The starting design is a nanobody of 121 residues, set against the iron-sulfur subunit of ubiquinol-cytochrome c reductase from Hyphomicrobiales.

Target sequence: MHNSETDTGHFVQTSATRRDFLYVATGVMATVGTAAAFWPLIVSMRLSADIGAVATVEIDLSSIEAGQRVTIQWRGTPVFITHRTETLIEQARSDDTNPALIDPEPDNARTQRPAWLVVIRVCTHLGCIPLGQQDTDPRGPYGGWFCSCHGSIYDSAGRVRKGPAPRNLDVPPYAFLDELTIRIG

Starting nanobody: QVQLVESGGGLVQAGGSLRLSCAASGFTVSTVDSYWYRQAPGKEREWVAAIFYKDGKTRYADSVKGRFTISRDNAKNTVYLQMNSLKPEDTAVYYCNVLIDPSLLYSENYWGQGTQVTVSA

Folding the sequences together gives this model.
């Protein structure tokens, strides 16, 4: 007495359906694996883009009181930002036609708004750092900066008044984004 | 309302001359310092010339000294830039500028729309 097991039906998924699933699954895993392998490179490229963004800097001027001078870093170079007093602006402008200017340039050509002077803090002689940030620093007799390496003196517009520096402190490219924000670079 | 309108730009061959005009309204040019600037494509705007109202003295950038002359006509309320011996490197948009209240912390720069100067080789 035996019962025949009837194998009457089997649901054979077609080999095309399983093969198609395997191709898709393999393709998905390969895509995910490739993307994951490149992720560190993508993150590294973001760091390079962050280095490119350091080529400009935005400065909030709201905390810089009249008479204050601050130094910021831009592209590895120190930059003076000076909130000029009315007295210093008037002093600079009264000298616009002074025949003793070594590198004559009007104050208006060196500032976008009279209150704000933005200059590279690098002496135009041999690249020393001019003094004048703190009230107790030497500033020379013109309300500006003094380079202690060889005695160059700049006025309150960063114009050279006494050598050996041959030209004015450089004005970096910058723009006001609003009344109290600048972008350098 | 303060307004500055430049004119007199155009195309000129190297060695040629142009005279730019800056017609002012809303103020008197004899009461303010006046400036010319220029901006070449892809470069920062640069100062070219200045005329100071108190003494009529003039100052020029080294690149234009001896070739350019700033002047004003108070009767026409107009500032001029005479440009002689023009070079291809003088190609730029030229802007008239005034600084109203130049001694004060809150003085304002006013700009014209500019006039194109093109110097062909």
């Amino acid at each position: 007495m035996h019962n025949s097991e009837t194998d009457t039906g089997h649901f054979v998924q077609t080999s095309a359906t399983r093969r198609d699933f395997l191709y898709v699954a393999t393709g998905v895993m390969a895509t995910v694996g490739t993307a994951a392998a490149f992720w560190p490179l993508i993150v590294s490229m973001r760091l390079s883009a962050d280095i490119g963004a350091v080529a400009t800097v935005e400065i909030d001027l709201s905390s810089i009181e009249a008479g204050q001078r601050v130094t910021i870093q831009w592209r590895g170079t120190p930059v003076f930002i000076t909130h000029r007093t009315e007295t210093l602006i008037e002093q600079a402008r009264s000298d616009d036609t002074n025949p003793a200017l070594i590198d004559p340039e009007p104050d208006n050509a060196r500032t976008q708004r009279p209150a704000w002077l933005v200059v590279i803090r690098v002496c135009t002689h041999l690249g020393c750092i001019p003094l004048g940030q703190q009230d107790t620093d030497p500033r020379g007799p013109y309300g500006g900066w003094f380079c202690s390496c060889h005695g160059s003196i700049y006025d309150s517009a960063g114009r050279v008044r006494k050598g050996p520096a041959p030209r004015n402190l450089d004005v970096p490219p910058y723009a006001f984004l609003d009344e109290l924000t600048i972008r350098i670079g | 309302q303060v307004q500055l309108v430049e004119s007199g730009g155009g195309l000129v061959q190297a060695g040629g001359s142009l005279r730019l005009s800056c017609a002012a309204s809303g103020f008197t040019v004899s009461t303010v310092d006046s400036y010319w600037y220029r901006q070449a494509p892809g470069k920062e705007r640069e100062w070219v010339a200045a005329i100071f109202y108190k003494d009529g003295k003039t100052r020029y950038a080294d690149s234009v000294k001896g070739r350019f002359t700033i002047s004003r006509d108070n009767a026409k309320n107009t500032v001029y830039l005479q440009m002689n011996s023009l070079k291809p490197e003088d190609t730029a948009v030229y802007y008239c500028n005034v600084l109203i209240d130049p001694s004060l912390l809150y003085s304002e720069n006013y700009w014209g729309q500019g006039t194109q100067v093109t110097v062909s080789a």

Residues are numbered sequentially along each chain, not by an antibody scheme. All structures and binding outcomes here are computational estimates, and none has been measured.

The nanobody sits on the target using both its CDR loops and its framework. Y35 in CDR1 and the framework residues Y37 and W47 cover the target's E105, P106, N108 and A109, with Y37 hydrogen bonding to N108. In CDR2, F52 rests against the target's D96, T97 and P106, while K57 and R59 flank T97 and R59 hydrogen bonds to its backbone. In CDR3, N97 and L99 meet the target's N108, and N109 hydrogen bonds to the backbone of the target's Q112.

Each candidate is built from, and compared with, the best design so far, called the template.

## Candidate 1: F52Y/S103P/Y106G

Together, these substitutions are predicted to strengthen binding. In CDR2, Y52 keeps the ring against the target's D96 and T97, leaves P106 and adds a hydrogen bond to D96, a natural partner for a tyrosine hydroxyl. CDR3 positions 103 and 106 make no steady target contact before or after.

Elsewhere, the binder's L99 gains contact with the target's P114, while W47 loses the target's E105 and N97 loses its hydrogen bond to N108. The bond to D96 is a plausible source of the gain, but the three substitutions cannot be separated here. This candidate becomes the template.

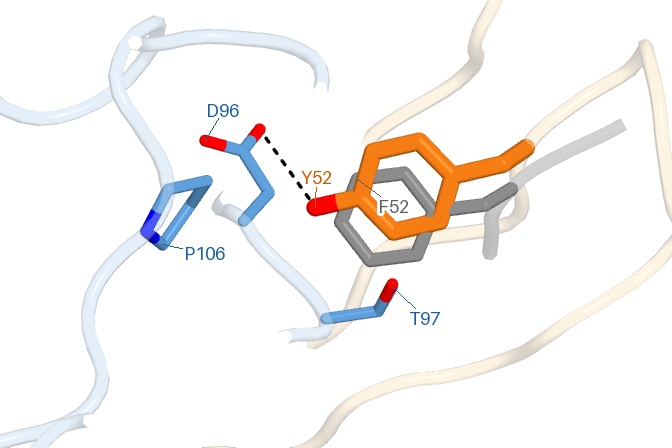
F52Y beside the target's D96, T97 and P106, with the old side chain gray, the new one orange and target residues blue. Here and below, any dashes link polar atoms that lie close in one sampled model; a bond that most other predictions lack is treated as absent in the text.

## Candidate 2: P103S

Restoring serine at this CDR3 position is predicted to boost binding. Neither residue holds a steady contact with the target, but the binder's neighboring L104 now settles against the target's E90. Proline restricts the backbone, so removing it may let the loop sit more comfortably. The serine stays, leaving F52Y/Y106G as the template.

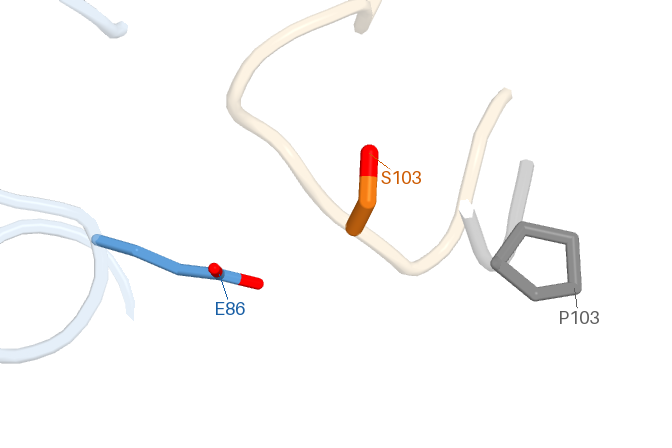
P103S near the target's E86, with the old binder laid onto the new pose.

## Candidate 3: V32A/L99V/P102E

This combination is predicted to weaken binding sharply, and no reliable bound arrangement emerges. Of the three template residues, only L99 in CDR3 has a steady contact, against the target's P114. Valine is shorter and may not reach it. V32A in CDR1 and P102E in CDR3 could also disturb the loops, so the cause stays open. The template is unchanged.

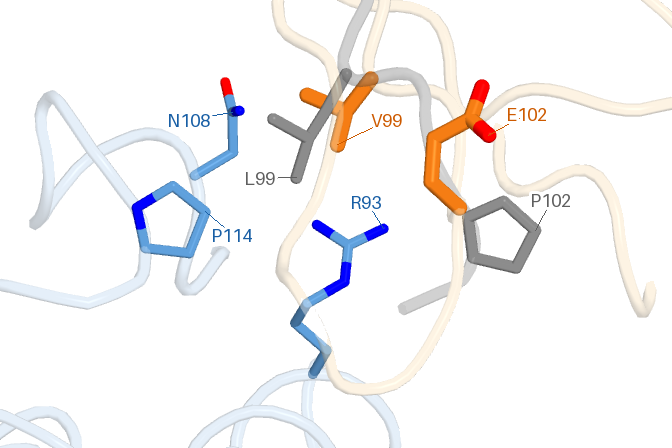
L99V and P102E near the target's R93, N108 and P114, with the variant laid onto the earlier design's pose.

## Candidate 4: Y52S

Serine at this CDR2 position is predicted to diminish binding greatly. Y52 lies against the target's D96 and T97 and hydrogen bonds to D96, whereas the variant cannot be placed with confidence. Serine keeps a hydroxyl, but it probably sits too close to the backbone to reach D96, and the ring's surface is gone. Y52 stays.

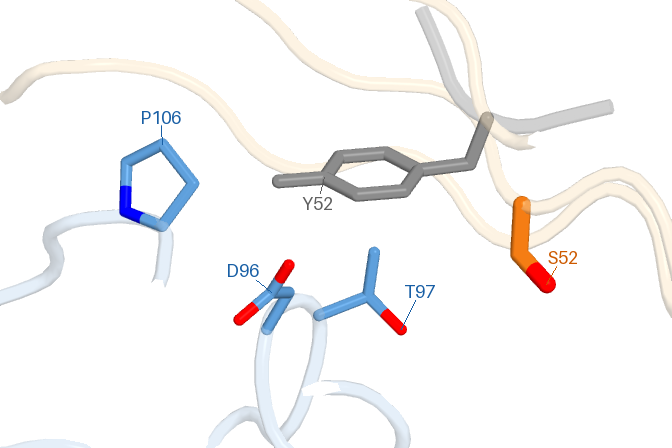
Y52S beside the target's D96, T97 and P106.

## Candidate 5: Y52I

Isoleucine at the same site is predicted to weaken binding severely, again leaving the complex uncertain. It offers greasy bulk, but it is branched and cannot hydrogen bond to the target's D96 through its side chain. The starting phenylalanine covered D96 and T97 without a hydroxyl, which suggests that the flat ring itself matters. The template keeps its tyrosine.

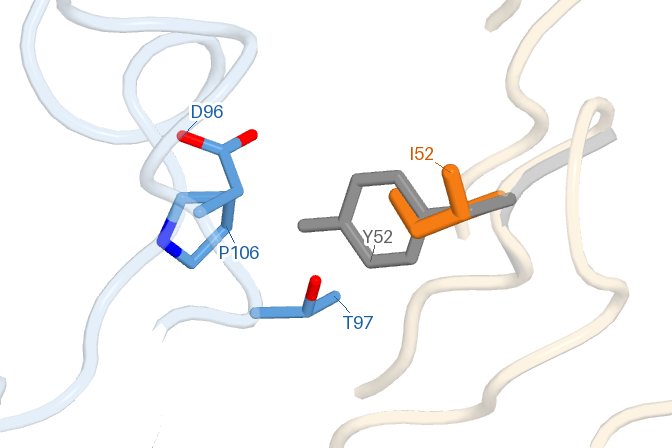
Y52I near the target's D96, T97 and P106, with the variant laid onto the earlier design's pose.

## Candidate 6: Y35L

A large loss of binding is predicted for this CDR1 substitution. Y35 rests on the target's P106 and N108, and with leucine no dependable binding mode appears. Aromatic rings stack well against proline, and leucine probably cannot supply the same broad face. The substitution is dropped.

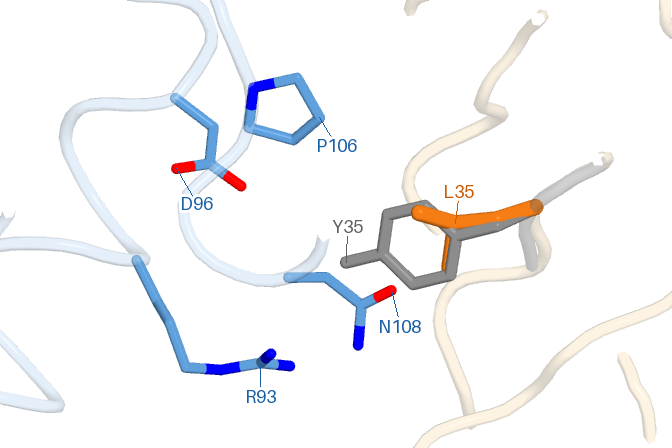
Y35L near the target's R93, D96, P106 and N108, with the variant laid onto the earlier design's pose.

## Candidate 7: K57Y/R59L/N109Y

These three substitutions are predicted to diminish binding steeply. In the template, K57 and R59 of CDR2 lean on the target's T97, while N109 of CDR3 hydrogen bonds to the target's N108 and the backbone of Q112. The variant has no trustworthy placement.

Two flexible, positive side chains disappear near an acidic stretch of the target, and a small amide becomes a bulky ring. Any of these changes could be responsible, and none is kept.

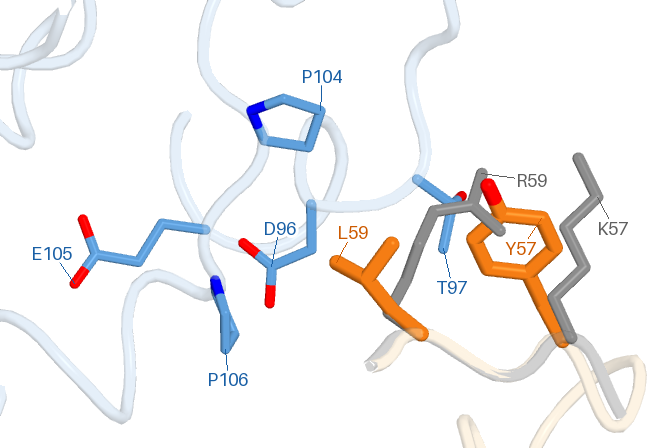
R59L and K57Y near the target's D96, T97, P104, E105 and P106, with the variant laid onto the earlier design's pose.

## Candidate 8: Y35E

Glutamate at this CDR1 position is predicted to weaken binding drastically. The ring that covers the target's P106 and N108 is lost, and the model finds no convincing complex. A carboxylate is also costly to bury, although leucine's similar result suggests that losing the ring is damaging enough. Y35 remains.

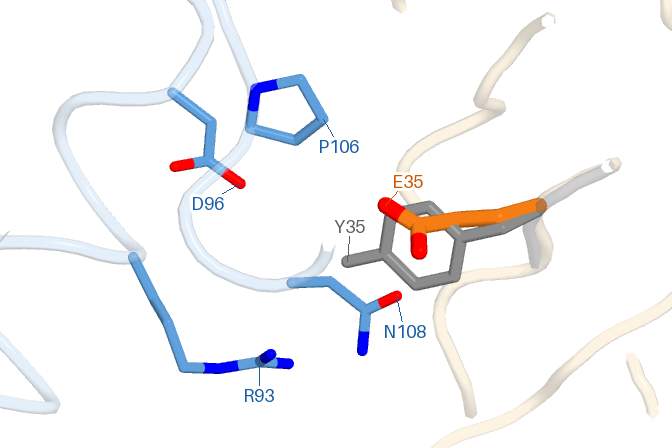
Y35E near the target's R93, D96, P106 and N108, with the variant laid onto the earlier design's pose.

## Candidate 9: P102I

This CDR3 substitution is predicted to diminish binding. Neither proline nor isoleucine steadily touches the target, but the binder's L104 loses its contact with the target's E90. The effect may run through the shape of the loop, though the contacts alone do not settle it. The template retains P102.

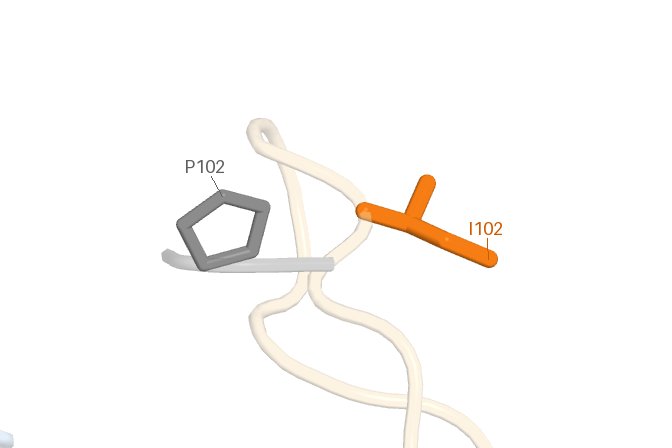
P102I, with the old binder laid onto the new pose and no target residue close enough to be drawn.

## Candidate 10: N97S/S103H/L105P

This set of CDR3 substitutions is predicted to strengthen binding. Where S103 had no steady contact, H103 lies against the target's helical E86, I89 and E90 and hydrogen bonds to E90. Histidine suits such a mixed patch, offering a ring for the isoleucine and a donor for the glutamate. S97 gives up the asparagine's faint contact with the target's N108, and P105 only grazes the target's A115, whereas L105 rested on E86.

The rest of the loop shifts too. The binder's P102 now meets the target's R93, and its E108 forms a salt bridge with the target's R113. In exchange, L104 leaves the target's E90, S107 leaves P114, and N109 loses its bond to the Q112 backbone. H103 is the most visible addition, but the gain belongs to the set. All three substitutions enter the template.

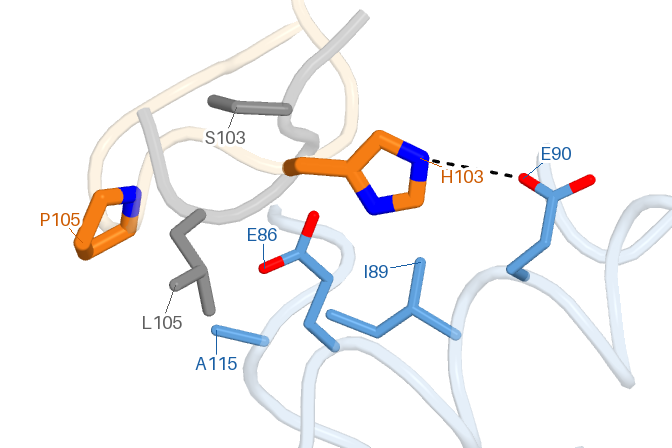
S103H and L105P with the target's E86, I89, E90 and A115.

## Candidate 11: L99G

Removing this CDR3 side chain is predicted to weaken binding greatly. L99 makes a nonpolar contact with the target's P114, and without it the binding mode becomes uncertain. Glycine probably leaves a gap and loosens the loop. The result also makes L99V a plausible contributor in candidate 3, without proving it. L99 is retained.

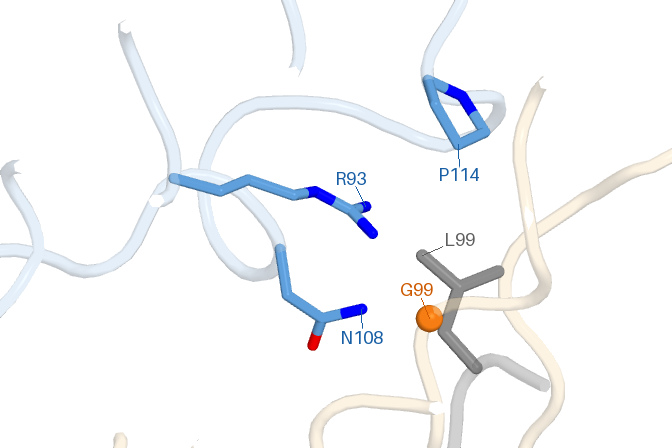
L99G beside the target's R93, N108 and P114.

## Candidate 12: Y52P

With proline here, binding is predicted to diminish sharply, and no credible complex forms. The tyrosine's coverage of the target's D96 and T97 goes, along with its hydrogen bond, and proline may also distort CDR2. As with serine and isoleucine, the simplest reading is that the site needs an aromatic ring. The template stands.

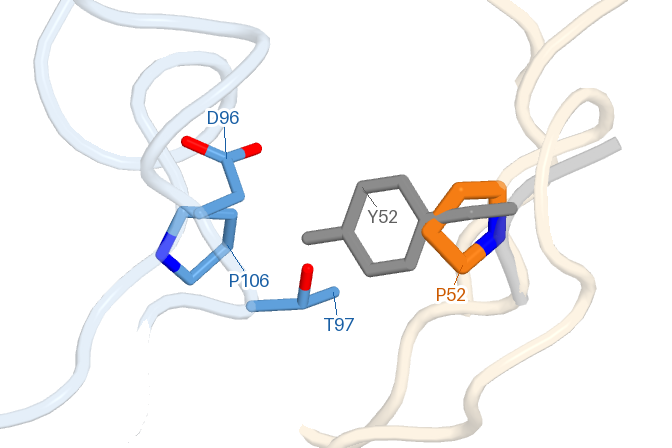
Y52P near the target's D96, T97 and P106, with the variant laid onto the earlier design's pose.

## Candidate 13: N109G

This CDR3 substitution is predicted to weaken binding heavily. The binder's N109 hydrogen bonds to the target's N108, and the glycine variant cannot be positioned reliably. Asparagine can both donate and accept hydrogen bonds, so it pairs well with another amide. Losing that pairing, or adding flexibility to the loop, could explain the drop. N109 stays.

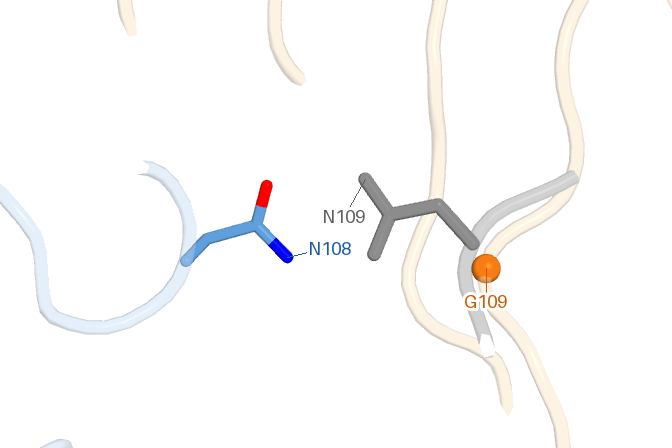
N109G near the target's N108, with the variant laid onto the earlier design's pose.

## Candidate 14: Y35A

Alanine at this CDR1 site is predicted to diminish binding severely, with no well-defined complex. A methyl group is unlikely to fill the space that Y35 occupies against the target's P106 and N108. Small, greasy and charged replacements all fare alike, which points to the tyrosine's size and shape. The template keeps it.

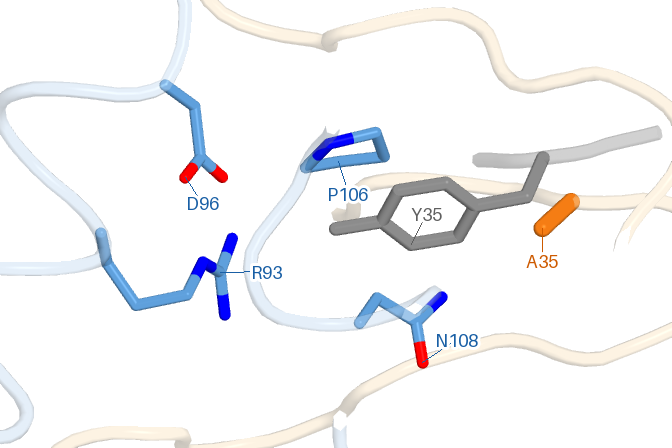
Y35A beside the target's R93, D96, P106 and N108.

## Candidate 15: R59Q

Binding is predicted to weaken dramatically with this CDR2 substitution. R59 rests on the target's T97 and hydrogen bonds to its backbone, while the variant lacks a dependable fit. Glutamine can donate hydrogen bonds, but it is shorter and neutral. The site may need arginine's reach, or its charge near the target's D96 and E105. R59 remains.

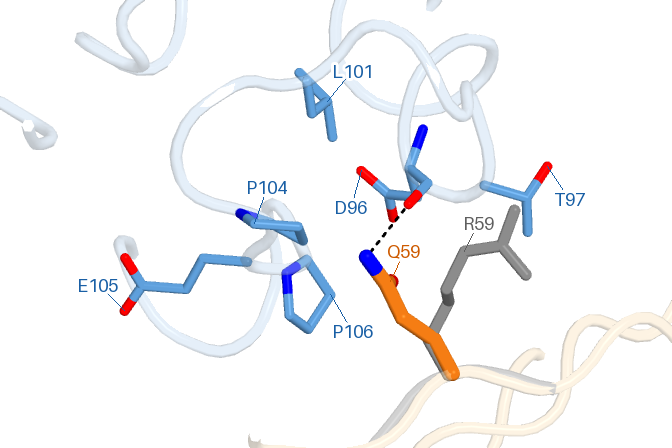
R59Q beside the target's D96, T97, L101, P104, E105 and P106.

## Candidate 16: P102V

Valine at this CDR3 position is predicted to leave binding about the same. V102 keeps the proline's contact with the target's R93 and adds P114, but the binder's H103 loses both its contact and its hydrogen bond with the target's E90. The changes may offset each other. As with P102I, replacing the proline costs a nearby residue its hold on E90, hinting that P102 helps position the loop. The template is unchanged.

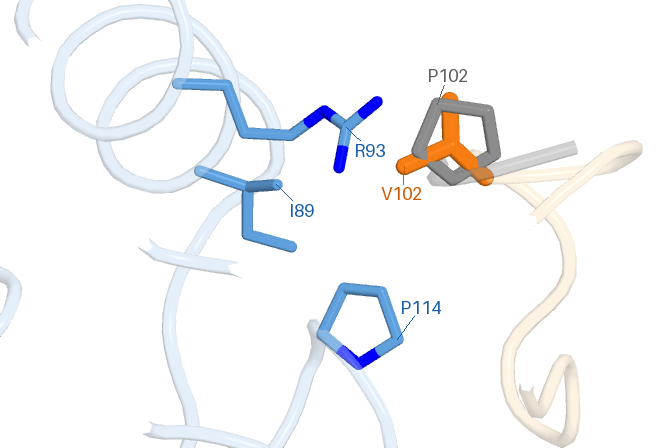
P102V beside the target's I89, R93 and P114.

## The resulting design

The best design is candidate 10, which differs from the start by F52Y/N97S/S103H/L105P/Y106G. It is predicted to bind far more strongly than the starting nanobody, and its interface is modelled with confidence.

Final nanobody: QVQLVESGGGLVQAGGSLRLSCAASGFTVSTVDSYWYRQAPGKEREWVAAIYYKDGKTRYADSVKGRFTISRDNAKNTVYLQMNSLKPEDTAVYYCSVLIDPHLPGSENYWGQGTQVTVSA

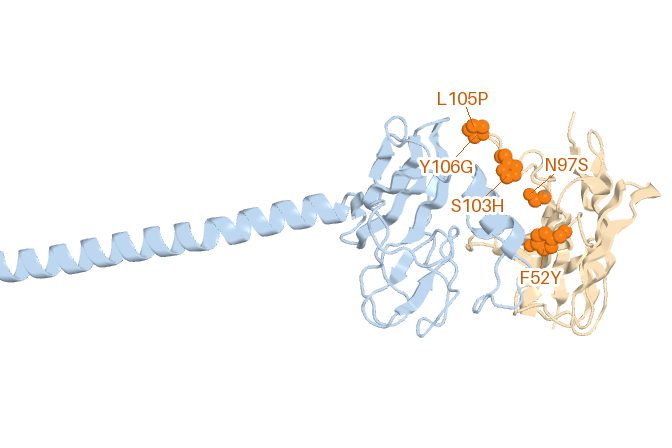
The whole final complex, with the target pale blue, the binder pale orange and side chains that differ from the start as orange spheres.

## What this target wants

The predictions favor aromatic rings at two binder positions: Y35 against the target's P106 and N108, and Y52 against D96 and T97, where it also hydrogen bonds to D96. They also favor a long, positive R59 at the target's T97 backbone, a nonpolar L99 on P114, and the amide of N109 paired with the target's N108.

The binder's Y37 and W47 cover the target's P106 to A109 stretch, K57 touches T97, and D33 and E108 form salt bridges with the target's R93 and R113, respectively. None of these is varied alone, so their individual importance is unknown.

CDR3 offers the most room for change. The favored loop places H103 against the target's E86, I89 and E90, though that histidine arrives together with S97 and P105. At position 102, valine is tolerated in this loop but offers no advantage over proline. The predictions argue against nonaromatic residues at binder positions 35 and 52, glycine at 99 or 109, and trading R59 for a shorter, neutral side chain.